Client: My target is a Bacillaceae 4a-hydroxytetrahydrobiopterin dehydratase. The site is a mostly helical surface of acidic and aromatic residues, and the binder is a nanobody.

Target: MSDKHKTEDQYEMVPLSQKKLDEALKQSPEWQKVSEQWIAREYKFDNYLDGVYFAKEIGEYAEERQHHPSIKIDYKKVTIKISSWRAKGITELDIEMIKDFDSIYEQ

Starting nanobody: EVQLVESGGGLVQPGGSLTLSCAASGFSVRYRSTAWYRQAPGKKRELVAGIRGNGGTNYDDSVKGRFTISRDNAKNSVYLQMNSLRAEDTAVYYCARRRYSDDGKSSFVWGQGTLVTVSS

The two are predicted to dock like this:
């Protein structure tokens, strides 16, 4: 499917205000601001390889969206950090993607 | 969206064989642990067989030597070969994919099930 070119063309790279970001994160309460430009969440797993496979699924999704988070694997914990570097902040794309990251984890 | 669609159930005589199929979408069976469970009327859903991401398998003692779980990564499908069927194997059989989440106790996403009836 050709979802990649739609995604690339659909989003304006306009960062959310801090107030709008706080409101958006109410719908994704496990995600936290870790700086002015970055949000992050830790995901926990019963075993190491589930974390590795989760990271792979996140990576495949990010490749489809052509927008890539930082992924860190620490044994049974995976930390995802995301930002829209060119917008110098968090955009609506980031907010949409973190909901999808959570869905992958909880499905 | 994640979907698991079972097929291959039916009526079979004792001693017979059936192959159940589970077509998966929304994830890759190559990397995710999947399993077959079954539920007879009035009983709890119980594990029958599982296959882990690394290809390792496990079976309930009641089916060892009679049932074989396998997968076809190219077709993104999981199979349960059931041989030497007995009346007590009568149940609805469910394909399930293991979830990553460690909260609560639903460790799997479930299909709709396929009925296997073993009767003379």
């Amino acid at each position: 499917m050709s979802d990649k070119h739609k995604t690339e063309d659909q989003y304006e790279m306009v960062p959310l205000s801090q107030k709008k970001l706080d409101e958006a994160l109410k719908q994704s309460p496990e995600w936290q601001k870790v700086s002015e430009q970055w949000i992050a969440r830790e995901y926990k797993f019963d075993n190491y390889l589930d974390g590795v496979y989760f990271a792979k699924e996140i990576g495949e999704y990010a490749e489809e969206r052509q927008h890539h988070p930082s992924i860190k694997i620490d044994y049974k914990k995976v930390t995802i950090k995301i930002s829209s570097w060119r917008a110098k902040g968090i955009t609506e794309l980031d907010i949409e993607m973190i909901k999808d990251f959570d869905s992958i984890y909880e499905q | 969206e994640v979907q698991l669609v079972e097929s291959g159930g039916g009526l079979v005589q004792p001693g017979g064989s059936l192959t159940l199929s589970c077509a998966a979408s929304g994830f890759s069976v190559r990397y995710r642990s999947t399993a077959w469970y079954r539920q007879a009327p009035g009983k709890k859903r119980e594990l029958v067989a599982g296959i882990r991401g690394n290809g390792g398998t496990n079976y309930d003692d009641s089916v060892k030597g009679r049932f074989t779980i396998s997968r076809d990564n190219a077709k993104n499908s999981v199979y349960l070969q059931m041989n030497s069927l007995r009346a007590e194997d009568t149940a609805v059989y469910y394909c399930a994919r293991r979830r990553y989440s460690d909260d609560g106790k639903s460790s799997f996403v479930w299909g709709q099930g396929t009925l296997v009836t073993v009767s003379s």

Consultant: Every structure and outcome here is a model's prediction, with nothing measured. Numbering runs sequentially along each chain, without an antibody scheme, and residues are the nanobody's unless assigned to the target.

Client: The first trial is Y31T+Y100F+S101G. In CDR1, Y31 touches target Y53. In CDR3, Y100 sits among target F45, D50, Y53, F54 and Y105, hydrogen-bonding to target E57, while S101 touches target Y105. Does the variant bind more tightly?

Consultant: No, it is predicted to bind less tightly, with no reliable placement. Losing the Y100 hydroxyl may matter, but the three mutations cannot be separated.

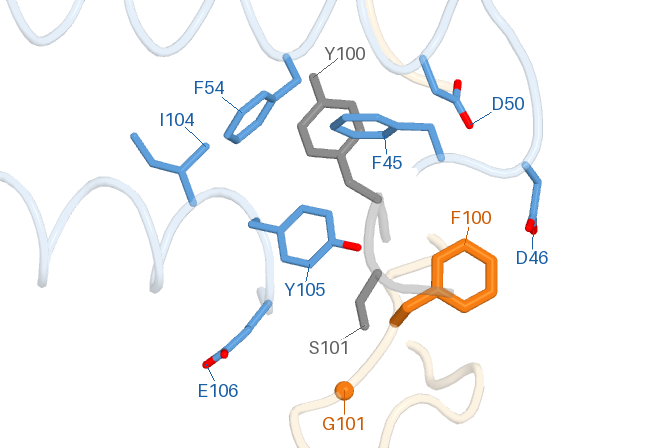
Y100F+S101G overlaid on the earlier pose near target F45, F54 and Y105, with old side chains gray, new ones orange and target residues blue. The close-ups each come from a single predicted structure, whose polar contacts are dashed; the text follows the consensus of the predictions, so the two can differ.

Client: S28D+S33T changes two CDR1 serines without steady target contacts. Does it strengthen the hold?

Consultant: Yes, predicted binding strengthens, making this the current lead. D28 stays clear and T33 grazes target Y53. Y31 moves from there to target E57 and E60, and R32 gains a hydrogen bond to the target I104 backbone, so the benefit may be indirect.

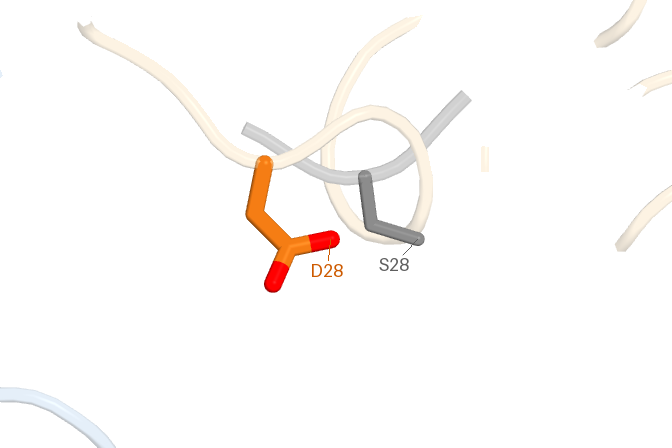
S28D, with no target residue near enough to draw.

Client: In CDR1, R32 forms a salt bridge with target E57 and hydrogen-bonds to the backbone of target I104 and Q107. CDR3's R97 also bonds to that Q107 backbone. Does R32Q+R97S bind better or more poorly?

Consultant: Far more poorly in the prediction, with no dependable pose. The shorter, neutral replacements probably cannot reproduce those links on an acidic surface.

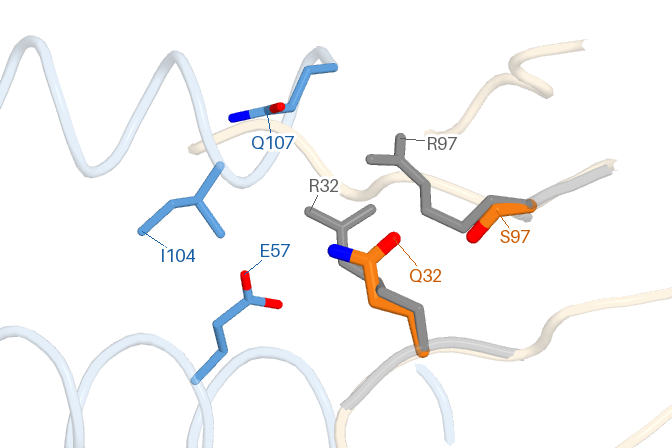
R32Q+R97S overlaid on the earlier pose beside target E57, I104 and Q107.

Client: D102 in CDR3 lies near target D46. Would D102S strengthen the grip?

Consultant: Yes, the modelled grip strengthens, and this becomes the current lead. S102 rests against target F45 and hydrogen-bonds with target K44 and Y105. Removing repulsion between two negative charges probably lets the loop settle closer.

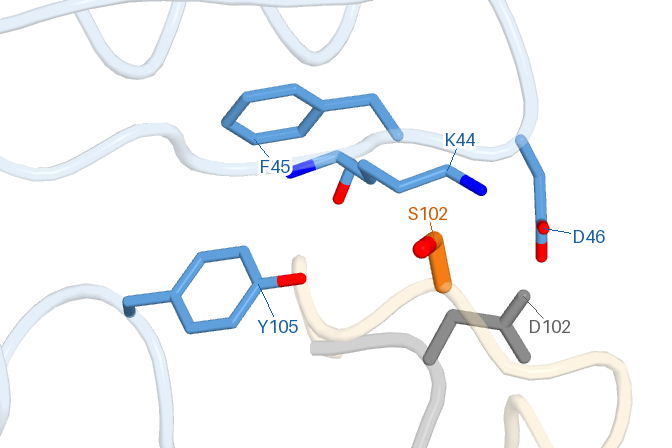
D102S with target K44, F45, D46 and Y105.

Client: R32I+R99H+Y100M replaces the arginine paired with target E57, a CDR3 arginine bonded to the target E106 backbone, and the tyrosine in the target's aromatic patch. Does binding go up or down?

Consultant: Predicted binding goes far down, and no convincing pose emerges. Several polar links and a ring change together, so no single mutation takes the blame.

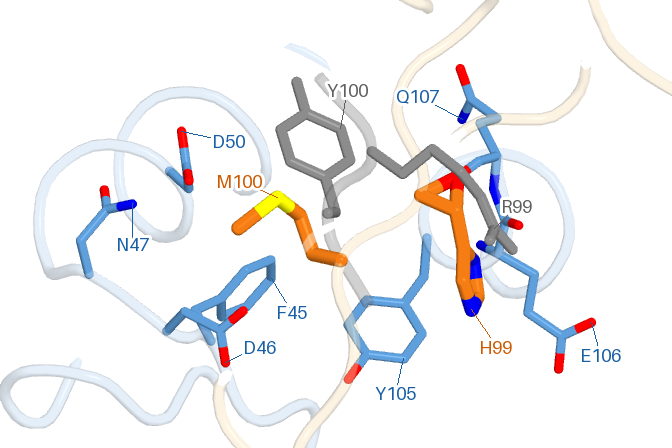
R99H+Y100M with target F45, D50, Y105 and E106.

Client: N54 in CDR2 only brushes target Y53. Does N54L bind more tightly than the current lead?

Consultant: No, it is computed to bind much less tightly. L54 does lie against target Y53, but Y31 leaves target E57 and E60, and S102 loses its bond to target Y105. The local gain seems to disturb the fit elsewhere.

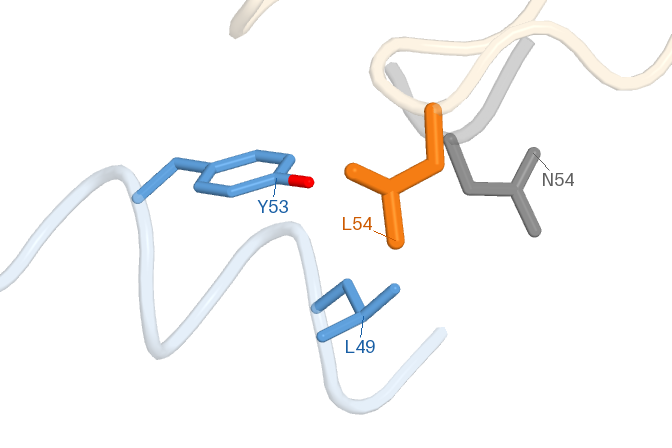
N54L near target L49 and Y53, with the old binder overlaid on the new pose.

Client: N58, also in CDR2, has no steady target contact. Does N58Y strengthen the hold?

Consultant: No, predicted binding gets far weaker. Y58 makes no steady contact either, so the contacts leave this unexplained.

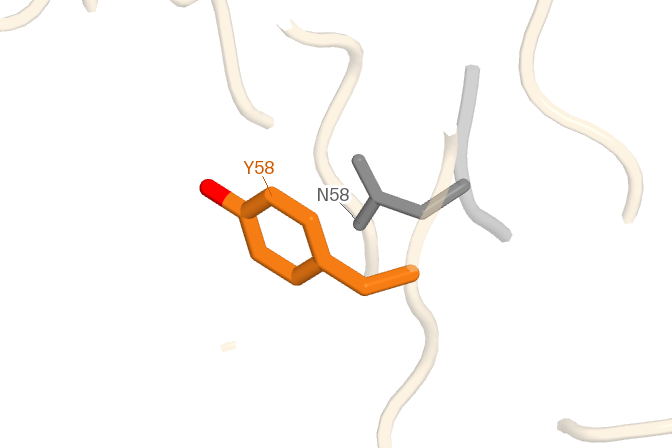
N58Y, with no target residue within drawing range.

Client: In CDR3, S101 leans on target Y105, while S106 has no regular partner. How does S101A+S106G compare with the current lead?

Consultant: It is expected to bind more strongly, and both mutations are kept. A101 still touches target Y105 and adds a backbone-to-backbone hydrogen bond, while G106 stays clear. S102 trades its bond to target K44 for one to target D46. Either smaller residue might help the loop align.

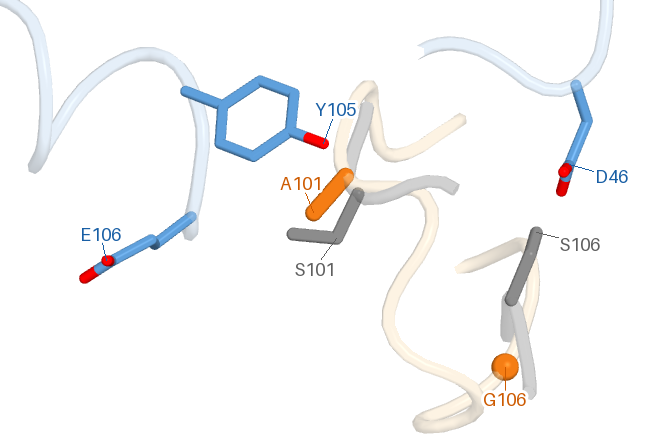
S101A+S106G with target D46, Y105 and E106.

Client: Y31 rests on target E57 and E60, and N54 skims target Y53. Would Y31I+N54L strengthen the grip?

Consultant: No, predicted binding stays roughly level, so the current lead stands. The nanobody shifts, bringing I31 lightly against target H5, E57, D100 and I104, and L54 onto target E64. New contacts from R32, T33 and R52 may offset CDR3 losses, including the R98 salt bridge to target D50.

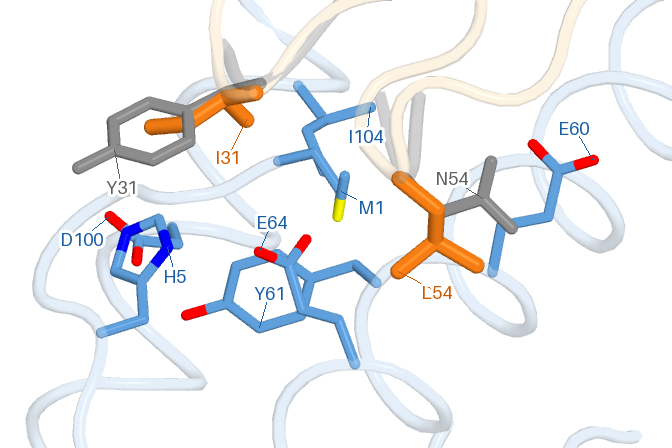
Y31I+N54L near target H5, E64, D100 and I104, with the old binder overlaid on the new pose.

Client: Y100 touches target F45, D50, Y53, F54, I104 and Y105, and bonds to target E57. Which way does binding go after Y100L?

Consultant: Sharply down, by prediction. Leucine retains only target F45, D50 and F54, and R32 loses its bond to target I104. Being hydrophobic seems insufficient here: tyrosine supplies both a broad ring and a polar tip.

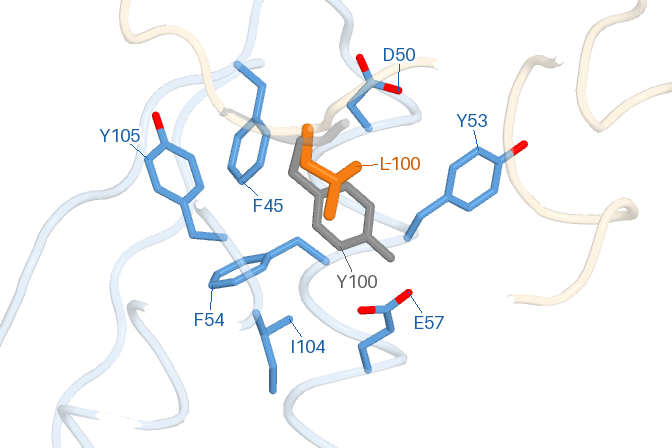
Y100L among target F45, D50, Y53, F54, E57 and Y105.

Client: Y31 contacts target E57 and E60, CDR2's R52 grazes target Y53, and R99 bonds to the target E106 backbone. Does Y31I+R52D+R99N bind more tightly?

Consultant: No, less tightly in the model. The pose shifts and I31 settles on target D100 and I104, but D52 lands against target E60, where like charges probably repel. N99 only skims target Q107, and R98 loses its salt bridge to target D50.

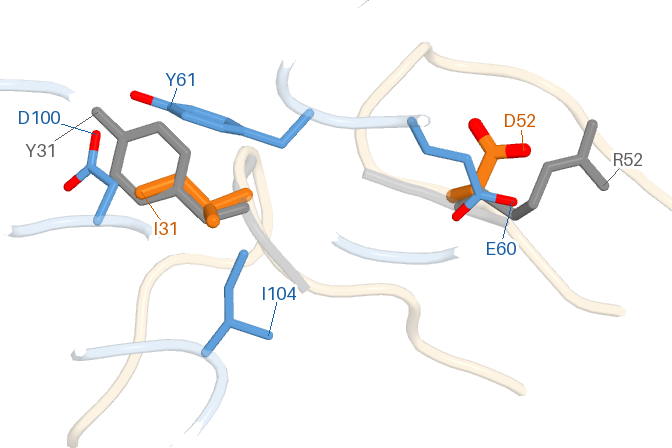
Y31I+R52D near target E60, D100 and I104, with the old binder overlaid on the new pose.

Client: V29 in CDR1 and K105 in CDR3 lack steady contacts, and Y31 still meets target E57 and E60. Does V29L+Y31I+K105G strengthen the hold?

Consultant: Yes, computed binding strengthens, giving a new current lead. In a shifted pose, I31 nestles against target H5, D100 and I104. R32 gains packing against target I104 and R52 against target E60, while the T33 backbone bonds to target E57. R98, R99 and A101 each give up a contact.

Every Y31I variant so far shifts, suggesting that the compact, branched side chain favors this seating. L29 and G105 make no steady contact, so their share of the gain is unclear.

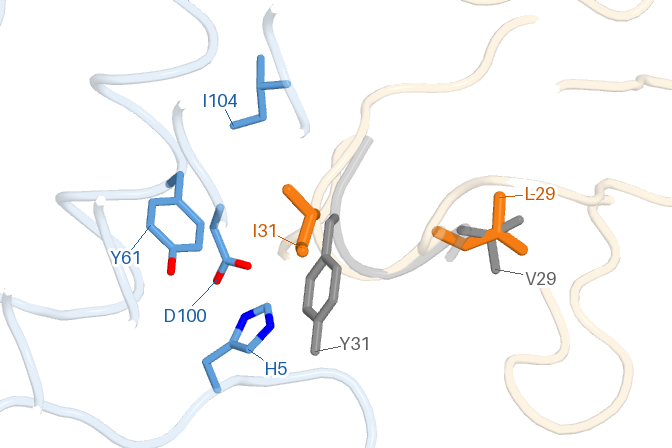
V29L+Y31I near target H5, Y61, D100 and I104, with the old binder overlaid on the new pose.

Client: R32 now links target E57, I104 and Q107, and R52 lies against target E60. Is R32S+R52T a stronger or poorer binder?

Consultant: Far poorer, as modelled. S32 hardly reaches target E57, and T52 hardly reaches target E60. Small gains elsewhere apparently cannot replace arginine's length and positive charge.

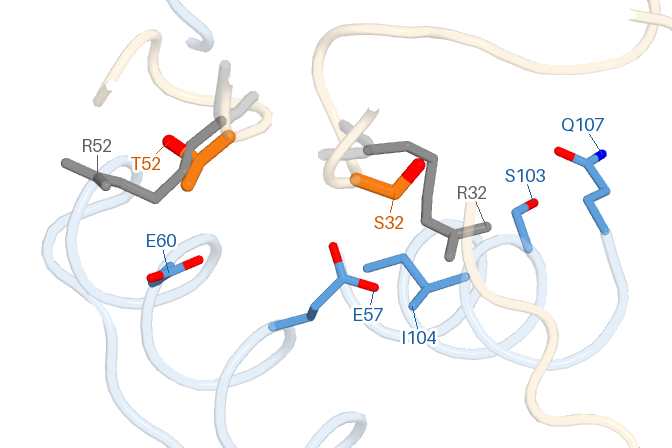
R32S+R52T with target E57, E60, I104 and Q107.

Client: I31 touches target H5, D100 and I104, N54 now meets target E64, and CDR3's S107 hydrogen-bonds to target D50. Would I31F+N54S+S107F strengthen the grip?

Consultant: No, the predicted grip weakens greatly, leaving no trustworthy pose. The phenylalanines may crowd the interface, and F107 has no hydroxyl to offer, but the cause is uncertain.

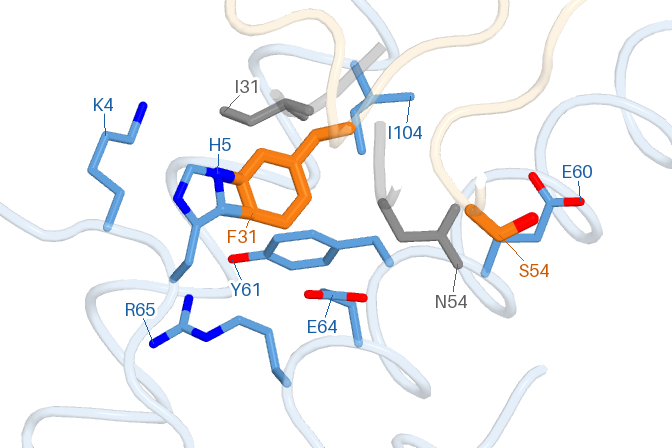
I31F+N54S with target H5, Y61, E64 and I104.

Client: N54G+Y100L changes the asparagine against target E64 and the tyrosine spanning the target's aromatic patch and E57. Does binding rise or fall?

Consultant: It is predicted to fall steeply, without a reliable pose. That fits the earlier result for Y100L alone, leaving the glycine's effect unknown.

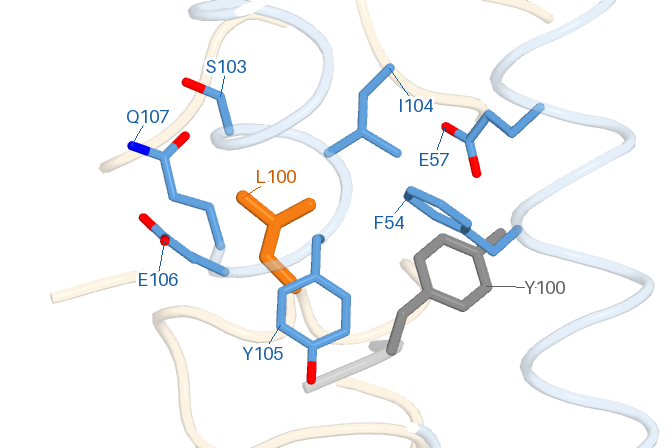
Y100L overlaid on the earlier pose near target F54, E57, I104 and Y105.

Client: I31 sits by target H5, D100 and I104, N54 by target E64, and S107 by target D50. Does I31Y+N54L+S107G bind more tightly?

Consultant: No, much less tightly in the prediction. L54 spreads over target Y61, E64 and R65, but Y31 keeps only target D100, and G107 loses the hydrogen bond to target D50. R32 and framework N73 also lose bonds, to target I104 and D3 respectively. These losses probably outweigh leucine's added packing.

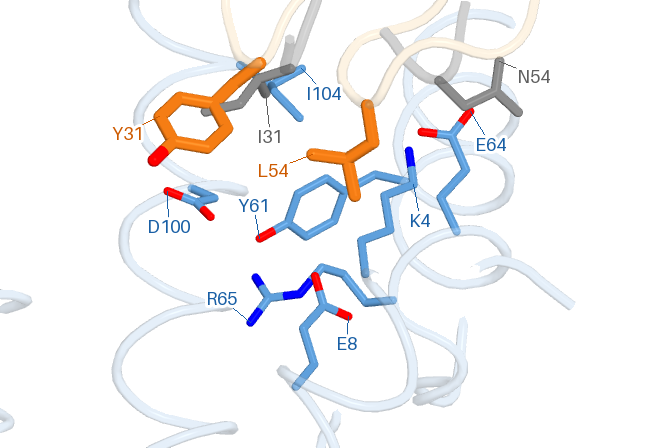
I31Y+N54L with target Y61, E64, R65, D100 and I104.

Client: Which design comes out best overall?

Consultant: The one carrying S28D+V29L+Y31I+S33T+S101A+D102S+K105G+S106G. It is predicted to bind far better than the start, with moderate confidence in its interface.

Final nanobody: EVQLVESGGGLVQPGGSLTLSCAASGFDLRIRTTAWYRQAPGKKRELVAGIRGNGGTNYDDSVKGRFTISRDNAKNSVYLQMNSLRAEDTAVYYCARRRYASDGGGSFVWGQGTLVTVSS

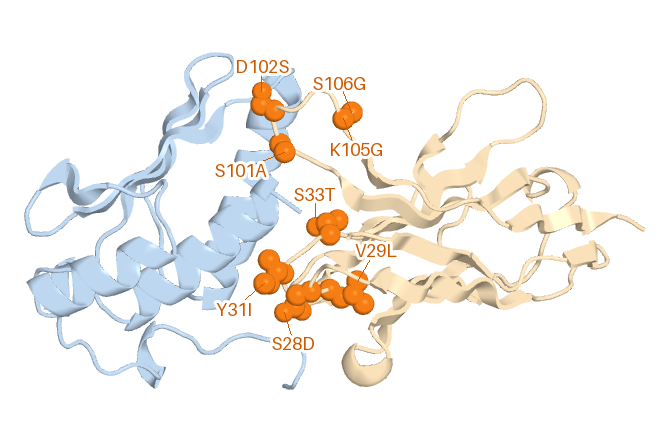
The final complex, with the target pale blue, the binder pale orange and side chains that differ from the start as orange spheres.

Client: What does this target want from a binder?

Consultant: The predictions favor a tyrosine at 100, covering the target's aromatic patch and bonding to its E57, and an arginine at 32, reaching the same glutamate and the target's C-terminal backbone. Arginines at 52 and 97 also look useful, though they, like R32, change only in combinations. Position 102 favors small, neutral serine over aspartate beside target D46. With less direct support, the predictions favor isoleucine at 31 against target I104, alanine at 101 beside target Y105, and serine at 107 for target D50.

They argue against placing acids beside target D46 or E60, shortening those arginines, or putting leucine at 100 or tyrosine at 58. They also favor keeping N54, since extra packing there comes with lost contacts elsewhere.